Nanobody design against a gammaproteobacterial TrkA C-terminal domain

An aspartate on a short helix marks the centre of this site, with a histidine beside it and an acidic loop nearby. The target is a TrkA C-terminal domain-containing protein from Gammaproteobacteria, possibly just one domain of it, and the binder is a 122-residue nanobody. All structures and outcomes here are model predictions, with no experimental test behind them.

Target sequence: VTEEVVVKNHNAVGKRLAQLKLTDHGCFLTRVIRSQMEMPIDDNVVLNKGDVLQGSGDARRVKSIADRIGFISIHL

Starting nanobody: QVQLVESGGGLVQPGGSLRLSCAASGFTIEDYTMGWYRQAPGKQRELVARFLGILPPDYADSVKGRFTISGDNAKNTVYLQMNSLKPEDTAVYYCNALEASAFPDKPRPNYWGQGTQVTVSS

Folding the sequences together gives this model.
Amino acid sequence: VTEEVVVKNHNAVGKRLAQLKLTDHGCFLTRVIRSQMEMPIDDNVVLNKGDVLQGSGDARRVKSIADRIGFISIHL
Amino acid sequence: QVQLVESGGGLVQPGGSLRLSCAASGFTIEDYTMGWYRQAPGKQRELVARFLGILPPDYADSVKGRFTISGDNAKNTVYLQMNSLKPEDTAVYYCNALEASAFPDKPRPNYWGQGTQVTVSS
């Protein structure tokens, strides 16, 4: 699935994108949205509360990520 | 200089417990996917557990429920708590560090420790 995950939790805020270890969890990132604008993506981007990570992976793995760092955003 | 130093191995009876430590220097473990692998004589090295920081760790099926991987960022150390040990767990246990990345195609440096022997025998 592809989902948008809102960064909220203190254990993720302040981390670099690489430190989330998404690739090793079997997920990959496609976009980072901050203040409703797409940001350049690289391993050294530091996560802010409210950042939206658009990523793809197995539904259970994506939910696992969302539960640890924030929540899945409903966008229709 | 990157170094990984394993410790905590030894001889233990079946059903016993050991805790392995992997102390890292030259990098912060938050920037690496830390893992434990093992190799028994005459066998290929196999994954035991991977520490994924705030994400759920990975375990080999043969150790699930018995082994727990954890990390202490302040001590820059990862641990493998091994409970209910079986003779089949006898092996040299190696610590591994793989540089983390959000991008699957990026080259990722890979480092190994010297290994620590675990022997489970009555």

Numbering runs sequentially along each chain and follows no antibody scheme. At the start, binder T33, R50 and R108 converge on the central aspartate, target D24. CDR1 meets target K15, R16, Q19 and K21, CDR2 lies against target H25 and the helix carrying I65 and R68, and CDR3 covers the target's I41–D43 loop. Each variant makes replacements in the running best, initially the starting nanobody.

F103→I changes a CDR3 ring that rests on target I41, D42 and D43. The predicted verdict is a loss. Isoleucine reaches only D43, and binder R50 loses its salt bridge to target D24, although binder R108 gains a hydrogen bond to target T23. Reduced coverage of the loop may be the cost in this setting.

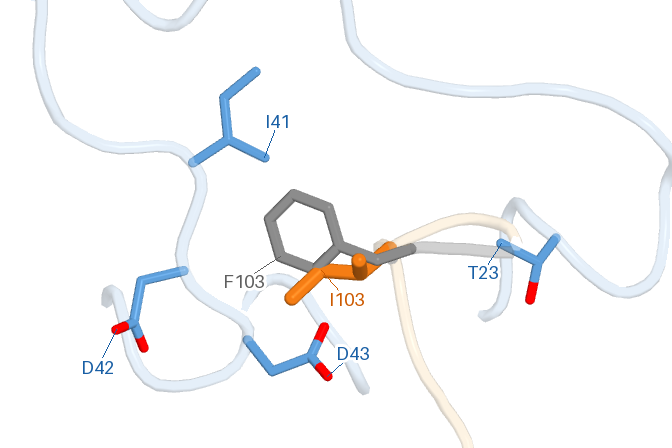
F103→I beside target I41, D42 and D43, with the old side chain gray, the new one orange and target residues blue. Each close-up shows one of several predicted models, with close polar atoms joined by dashes; the text counts only contacts that most of the models share.

G53→R and S101→A come together. The CDR2 glycine only grazes target K21, while the CDR3 serine hydrogen-bonds to target D43 and, through a backbone bond, to T23. We'd expect binding to be much weaker than the running best's. No reliable pose emerges. Arginine adds bulk and positive charge near a lysine, and alanine lacks the serine hydroxyl, so either could be responsible.

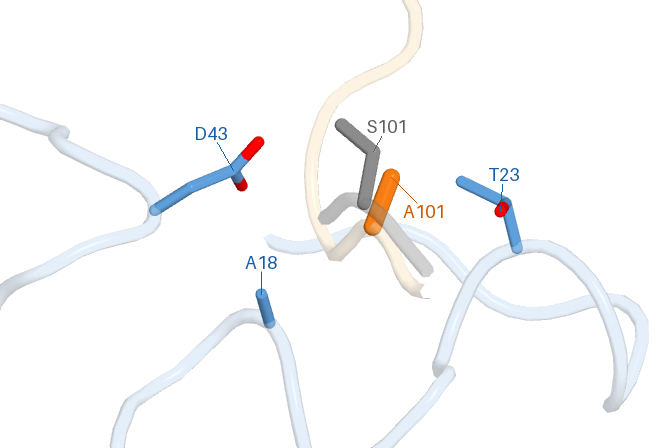
S101→A with target A18, T23 and D43.

F103→P puts proline in place of the ring lying on target I41–D43. Relative to the running best, it makes the predicted interaction far weaker. The model cannot place this binder with confidence. Proline both removes the aromatic surface and restricts the backbone, which probably distorts CDR3.

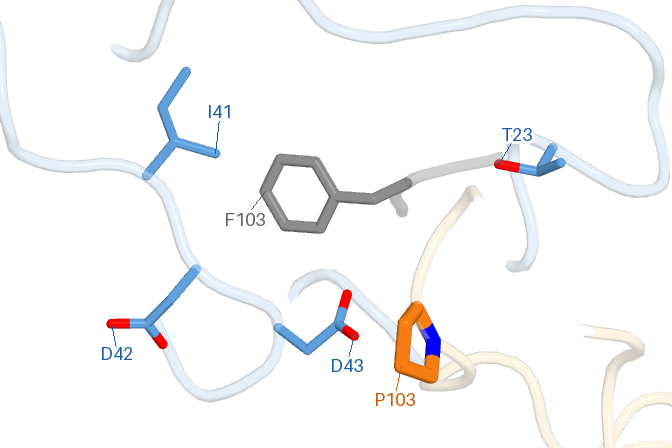
F103→P laid onto the earlier design's pose, near target I41, D42 and D43.

F103→L, at the same loop contact, is paired with K106→N, which replaces a CDR3 lysine salt-bridged to target D43. The computed verdict is a large loss. The pose is again uncertain. Shrinking the ring and removing the charge together may leave too little hold on the acidic loop.

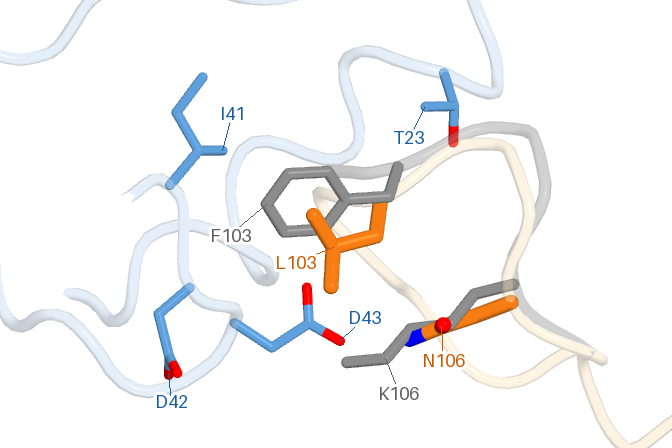
F103→L and K106→N near target I41, D42 and D43.

F51→Y and L55→R both fall in CDR2, where the phenylalanine just brushes target K21 and the leucine packs against target H25, I65 and R68. For this variant, we'd expect much weaker binding. There is no dependable pose. An arginine next to target R68, in a partly hydrophobic spot, is a plausible cause, though the tyrosine may contribute.

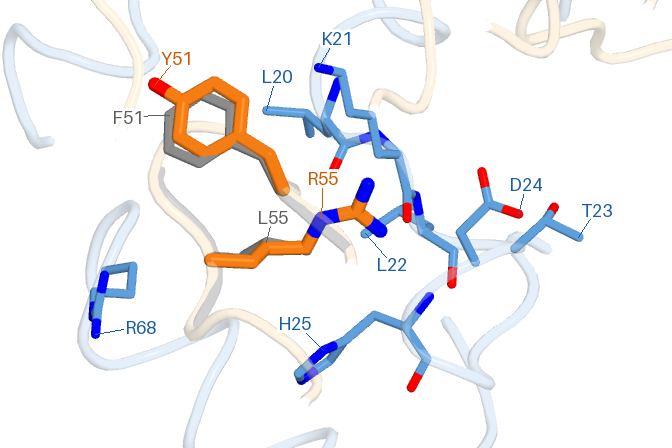
L55→R and F51→Y laid onto the earlier design's pose, near target K21, H25 and R68.

P56→Y replaces a CDR2 proline lying against target H25 and R68, and K106→Y replaces the lysine paired with target D43. Relative to the running best, the modelled interaction is far weaker. No convincing complex forms. Crowding at the helix and the missing positive charge are both possible explanations.

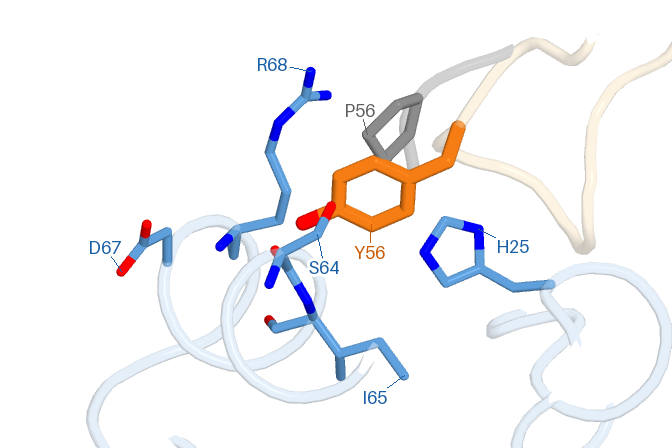
P56→Y laid onto the earlier design's pose, near target H25, S64 and R68.

A102→V enlarges a CDR3 alanine that touches target L17 and makes a backbone hydrogen bond to target D43. The predicted verdict is a gain, and this becomes the running best. Valine keeps both contacts, adds packing against target L29, I41 and D43, and forms a backbone hydrogen bond to T23. Its two extra methyl groups seem to fill a hydrophobic hollow that alanine leaves partly empty.

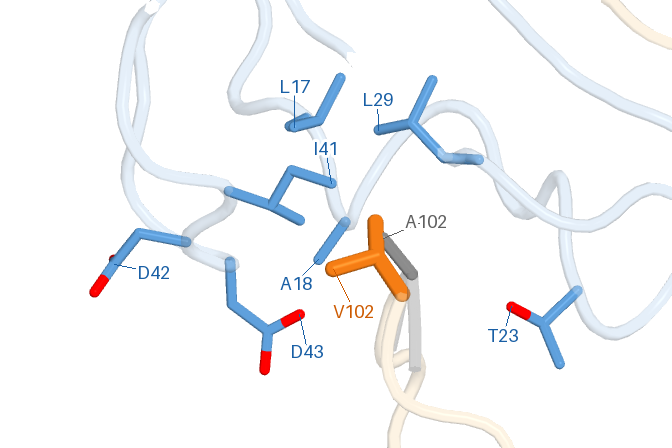
A102→V among target L17, L29, I41 and D43.

R50→L replaces a CDR2 arginine that holds target D24 by a salt bridge, packing and a hydrogen bond to its backbone. With it comes F103→Y, on the ring covering target I41–D43. We'd expect binding on par with the running best's, and neither is kept. Leucine hardly reaches D24, and tyrosine packs only on D43. Binder I29 gains a backbone hydrogen bond to target K21, while binder V102 picks up target D42 but loses its bond to T23. These shifts may roughly cancel, and binder R108 still supplies a charge for D24.

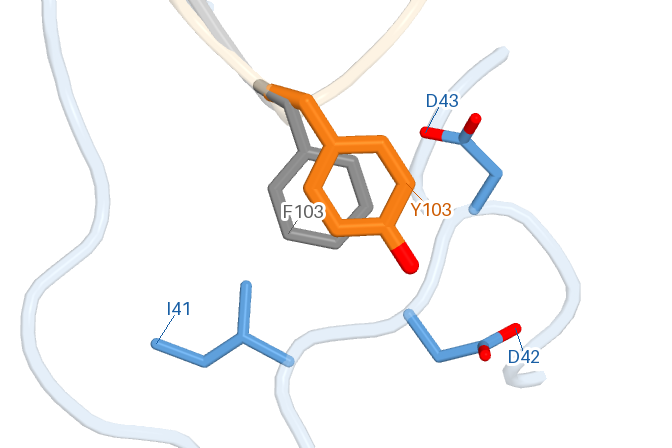
F103→Y beside target I41, D42 and D43.

I54→F, S101→T and F103→P are combined. The CDR2 isoleucine lies on target N11 and A12 with a backbone hydrogen bond to R68, the serine bonds to target T23 and D43, and the phenylalanine covers the acidic loop. Relative to the running best, the predicted interaction is much weaker. The binder has no trustworthy pose. F103→P has that effect alone, so little can be inferred about the other two.

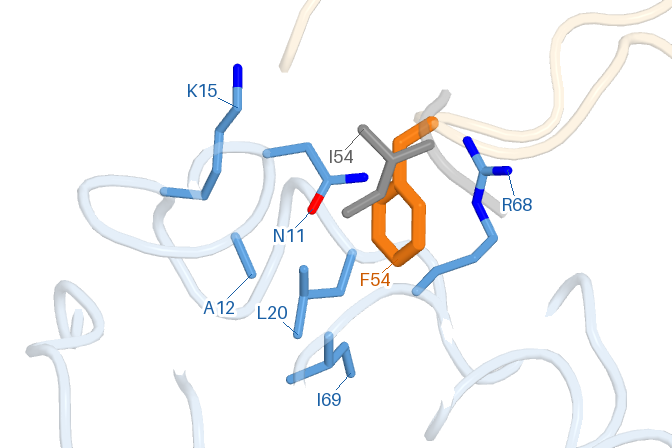
I54→F near target N11, A12 and R68.

I29→F in CDR1 and F51→S change two residues that only skim target K21, and L55→F changes the leucine against target H25, I65 and R68. The modelled verdict is a large loss. F29 still skims K21, S51 has no lasting contact, and F55 adds target L22, while binder R50 loses its salt bridge to target D24. These contacts hardly account for so large a drop, and altered loop shapes may be involved.

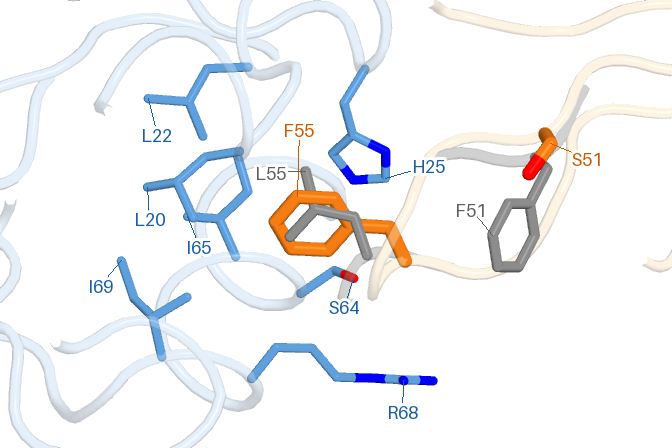
L55→F and F51→S, with target L22, H25, I65 and R68.

F51→I alone replaces the ring at the fringe of target K21. We'd expect this variant to bind more weakly than the running best. Isoleucine makes no persistent target contact, while binder E30, L52 and A100 all gain contacts with K21. The contacts do not explain the result; F51 may support CDR2 from within the nanobody.

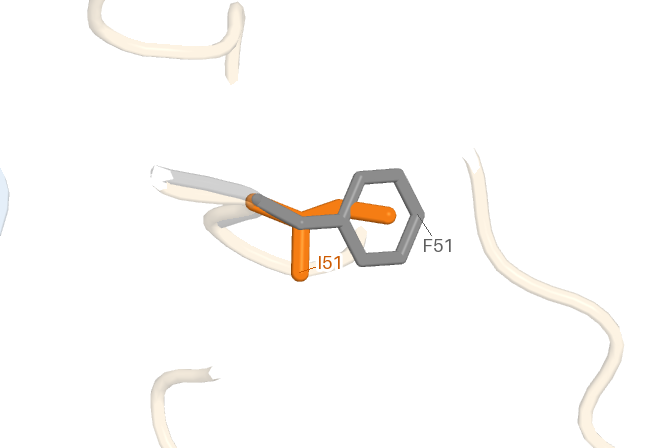
F51→I, with no target residue close enough to be drawn.

L52→F enlarges a CDR2 leucine on target D24 and H25, and F103→I replaces the ring on target I41–D43. Relative to the running best, the pair makes the predicted interaction stronger, and both are carried forward. F52 extends to target K21, while I103 touches only D43. Backbone hydrogen bonds appear from binder I29 to target K21 and from binder P56 to target H25, although binder R50 loses its salt bridge to D24. Since F103→I alone is unfavorable in the starting design, the new ring is the likelier source of the gain, but it is not tested separately.

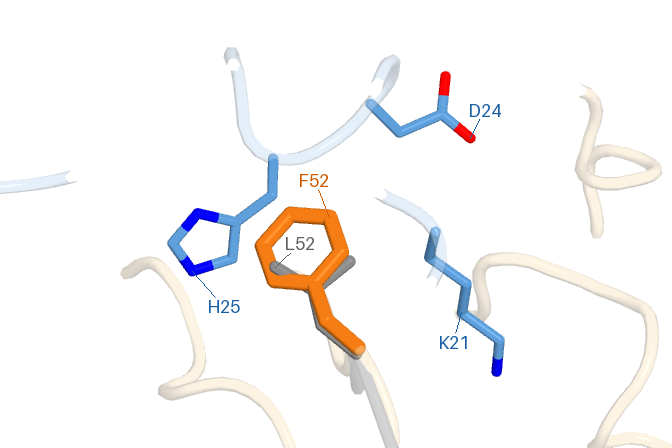
L52→F against target K21, D24 and H25.

P56→S replaces the proline that packs on target R68 and makes a backbone hydrogen bond to H25. It comes with E99→Q and P109→T, at CDR3 positions without regular target contacts. The computed verdict is a gain, and all three enter the running best. Serine keeps the H25 bond and adds hydrogen bonds to target S64 and R68, while binder L55 regains packing on R68 and binder A100 on target A18. A small hydroxyl plausibly suits this polar helix face. Q99 and T109 remain out of contact but could help through charge or loop shape.

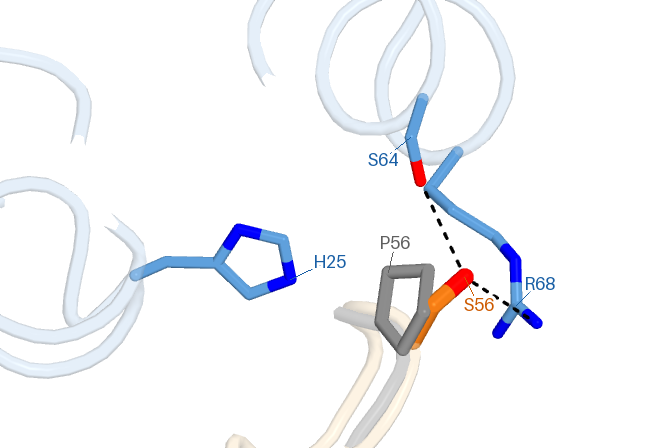
P56→S with target H25, S64 and R68.

R50→N shortens an arginine whose remaining contact is a hydrogen bond to the backbone of target D24. We'd expect binding to match the running best's, so arginine stays. Asparagine makes no stable contact with the target. As with R50→L, this suggests that position 50 contributes little while binder T33 and R108 attend to D24.

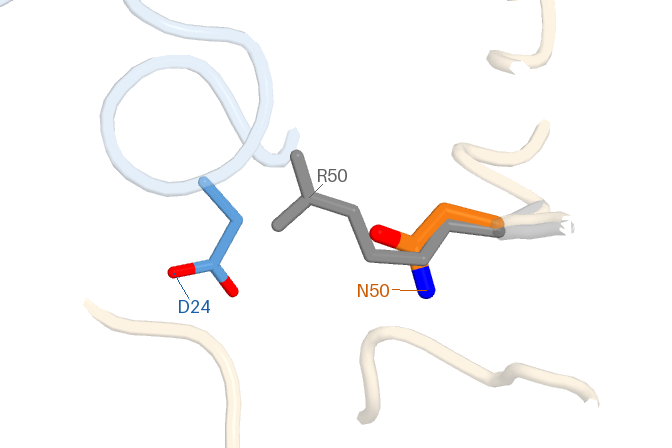
R50→N near target D24.

T33→S trims a CDR1 threonine that packs on and hydrogen-bonds to target D24. Alongside it, S56→P replaces the serine bonded to target H25, S64 and R68, and S101→G the one bonded to target T23 and D43. Relative to the running best, the modelled interaction is far weaker. No pose is well supported. All three CDRs give up something at once, and the effects cannot be separated.

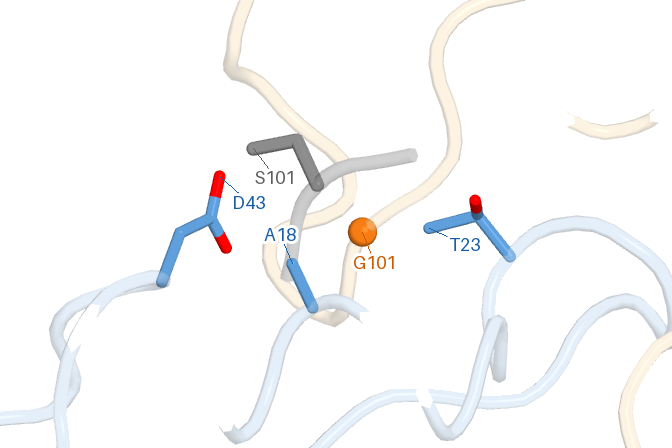
S101→G near target A18, T23 and D43.

F52→L shrinks the ring on target K21, D24 and H25, L55→F enlarges the leucine on target H25, I65 and R68, and S101→L replaces the serine bonded to target T23 and D43. The predicted verdict is a large loss. L52 retains only D24, F55 keeps the same partners, and L101 trades its hydrogen bonds for packing on target L17, A18 and I41–D43. CDR1 contacts rearrange, and binder E30 loses its salt bridge to target K15. The new packing apparently cannot replace what is lost.

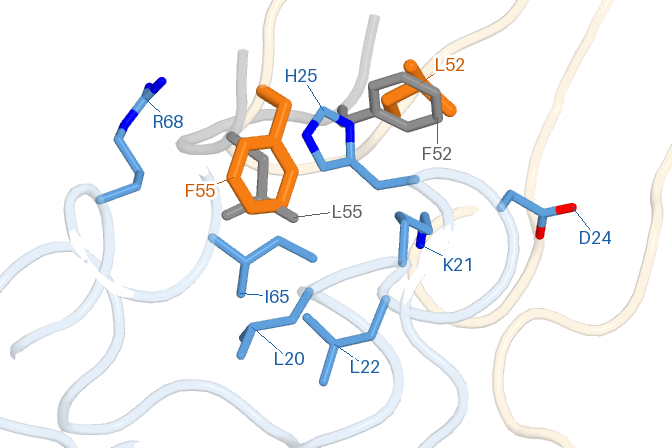
L55→F and F52→L near target K21, D24, H25, I65 and R68.

T33→L replaces the threonine that touches and hydrogen-bonds to target D24. We'd expect weaker binding than the running best's. Leucine still packs there but cannot make the bond. Binder F52 also slips off target K21, and binder S101 loses its backbone bond to target T23. The aspartate appears to prefer a small polar neighbor.

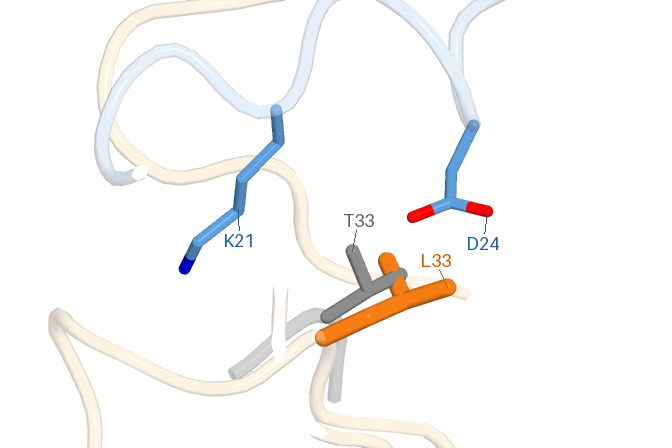
T33→L beside target K21 and D24.

F52→M swaps the ring spanning target K21, D24 and H25 for a flexible chain. Relative to the running best, it makes the predicted interaction much weaker. Methionine keeps D24 and H25, adding a backbone hydrogen bond to the latter, but misses K21. Binder I29 loses its bond to K21, and binder I54 shifts from target N11 and A12 to R68 and I69. The flat ring probably braces both CDR1 and CDR2 against the target.

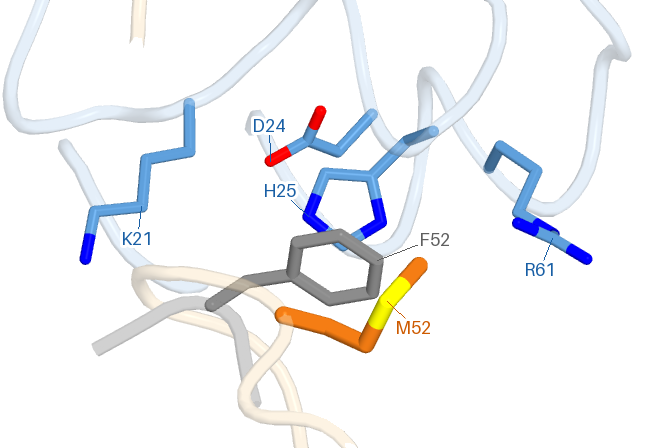
F52→M with target K21, D24 and H25.

L55→W enlarges the leucine nestled against target H25, I65 and R68. The computed verdict is a large loss. Tryptophan adds packing on target L22 and I69 and a hydrogen bond to the backbone of L20. However, binder F52 loses target K21, I54 loses target A12, and S56 loses its bond to target H25. The bulky ring seems to gain its contacts by displacing its neighbors.

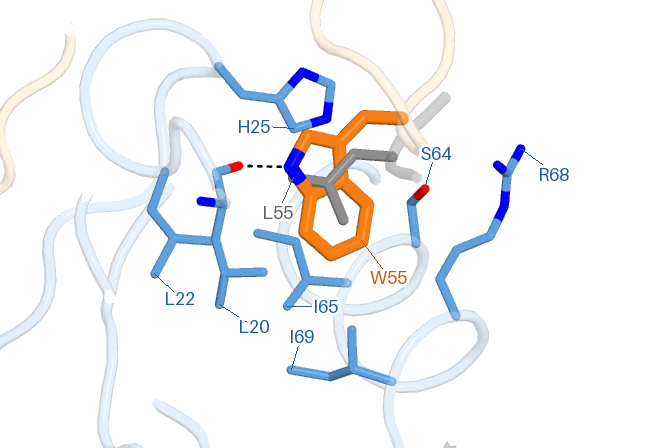
L55→W among target L20, L22, H25, I65, R68 and I69.

The best design overall carries L52→F, P56→S, E99→Q, A102→V, F103→I and P109→T. It is predicted to bind far better than the starting nanobody, with a confidently modelled interface that also includes a salt bridge from binder D58 to target R61.

Final nanobody: QVQLVESGGGLVQPGGSLRLSCAASGFTIEDYTMGWYRQAPGKQRELVARFFGILSPDYADSVKGRFTISGDNAKNTVYLQMNSLKPEDTAVYYCNALQASVIPDKPRTNYWGQGTQVTVSS

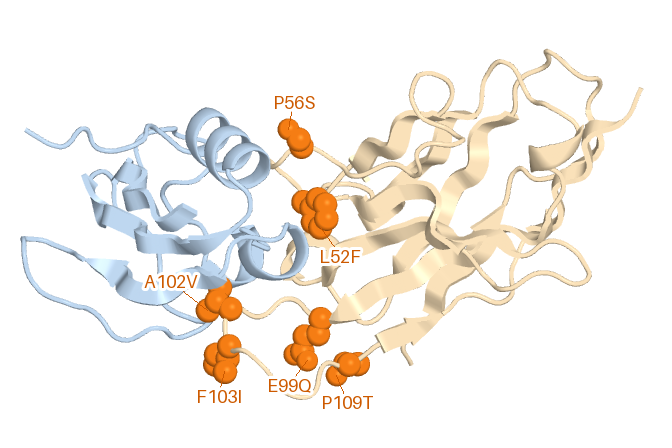
The final complex, with the target pale blue, the binder pale orange and side chains that differ from the start as orange spheres.

For this target, the predictions favor closely fitted hydrophobic residues surrounded by polar contacts. The clearest preferences are valine at binder position 102 for the hollow of target L17, L29 and I41, phenylalanine at 52 across target K21, D24 and H25, and leucine at 55 against target H25, I65 and R68. Target D24 is best served by threonine at 33, with R108 supplying a salt bridge, while position 50 is tolerant. Binder E30 and D31 pair with target K15 and R16, though neither is varied. Serine at 56 for target S64 and R68, and S101 and K106 for target D43, also look favorable, on evidence from combined replacements only.

The models argue against proline at 103, aromatic bulk at 55, methionine at 52, leucine at 33, and replacing F51 despite its slight contact with the target. A side chain that touches more of the target is not favored if it costs its neighbors their contacts.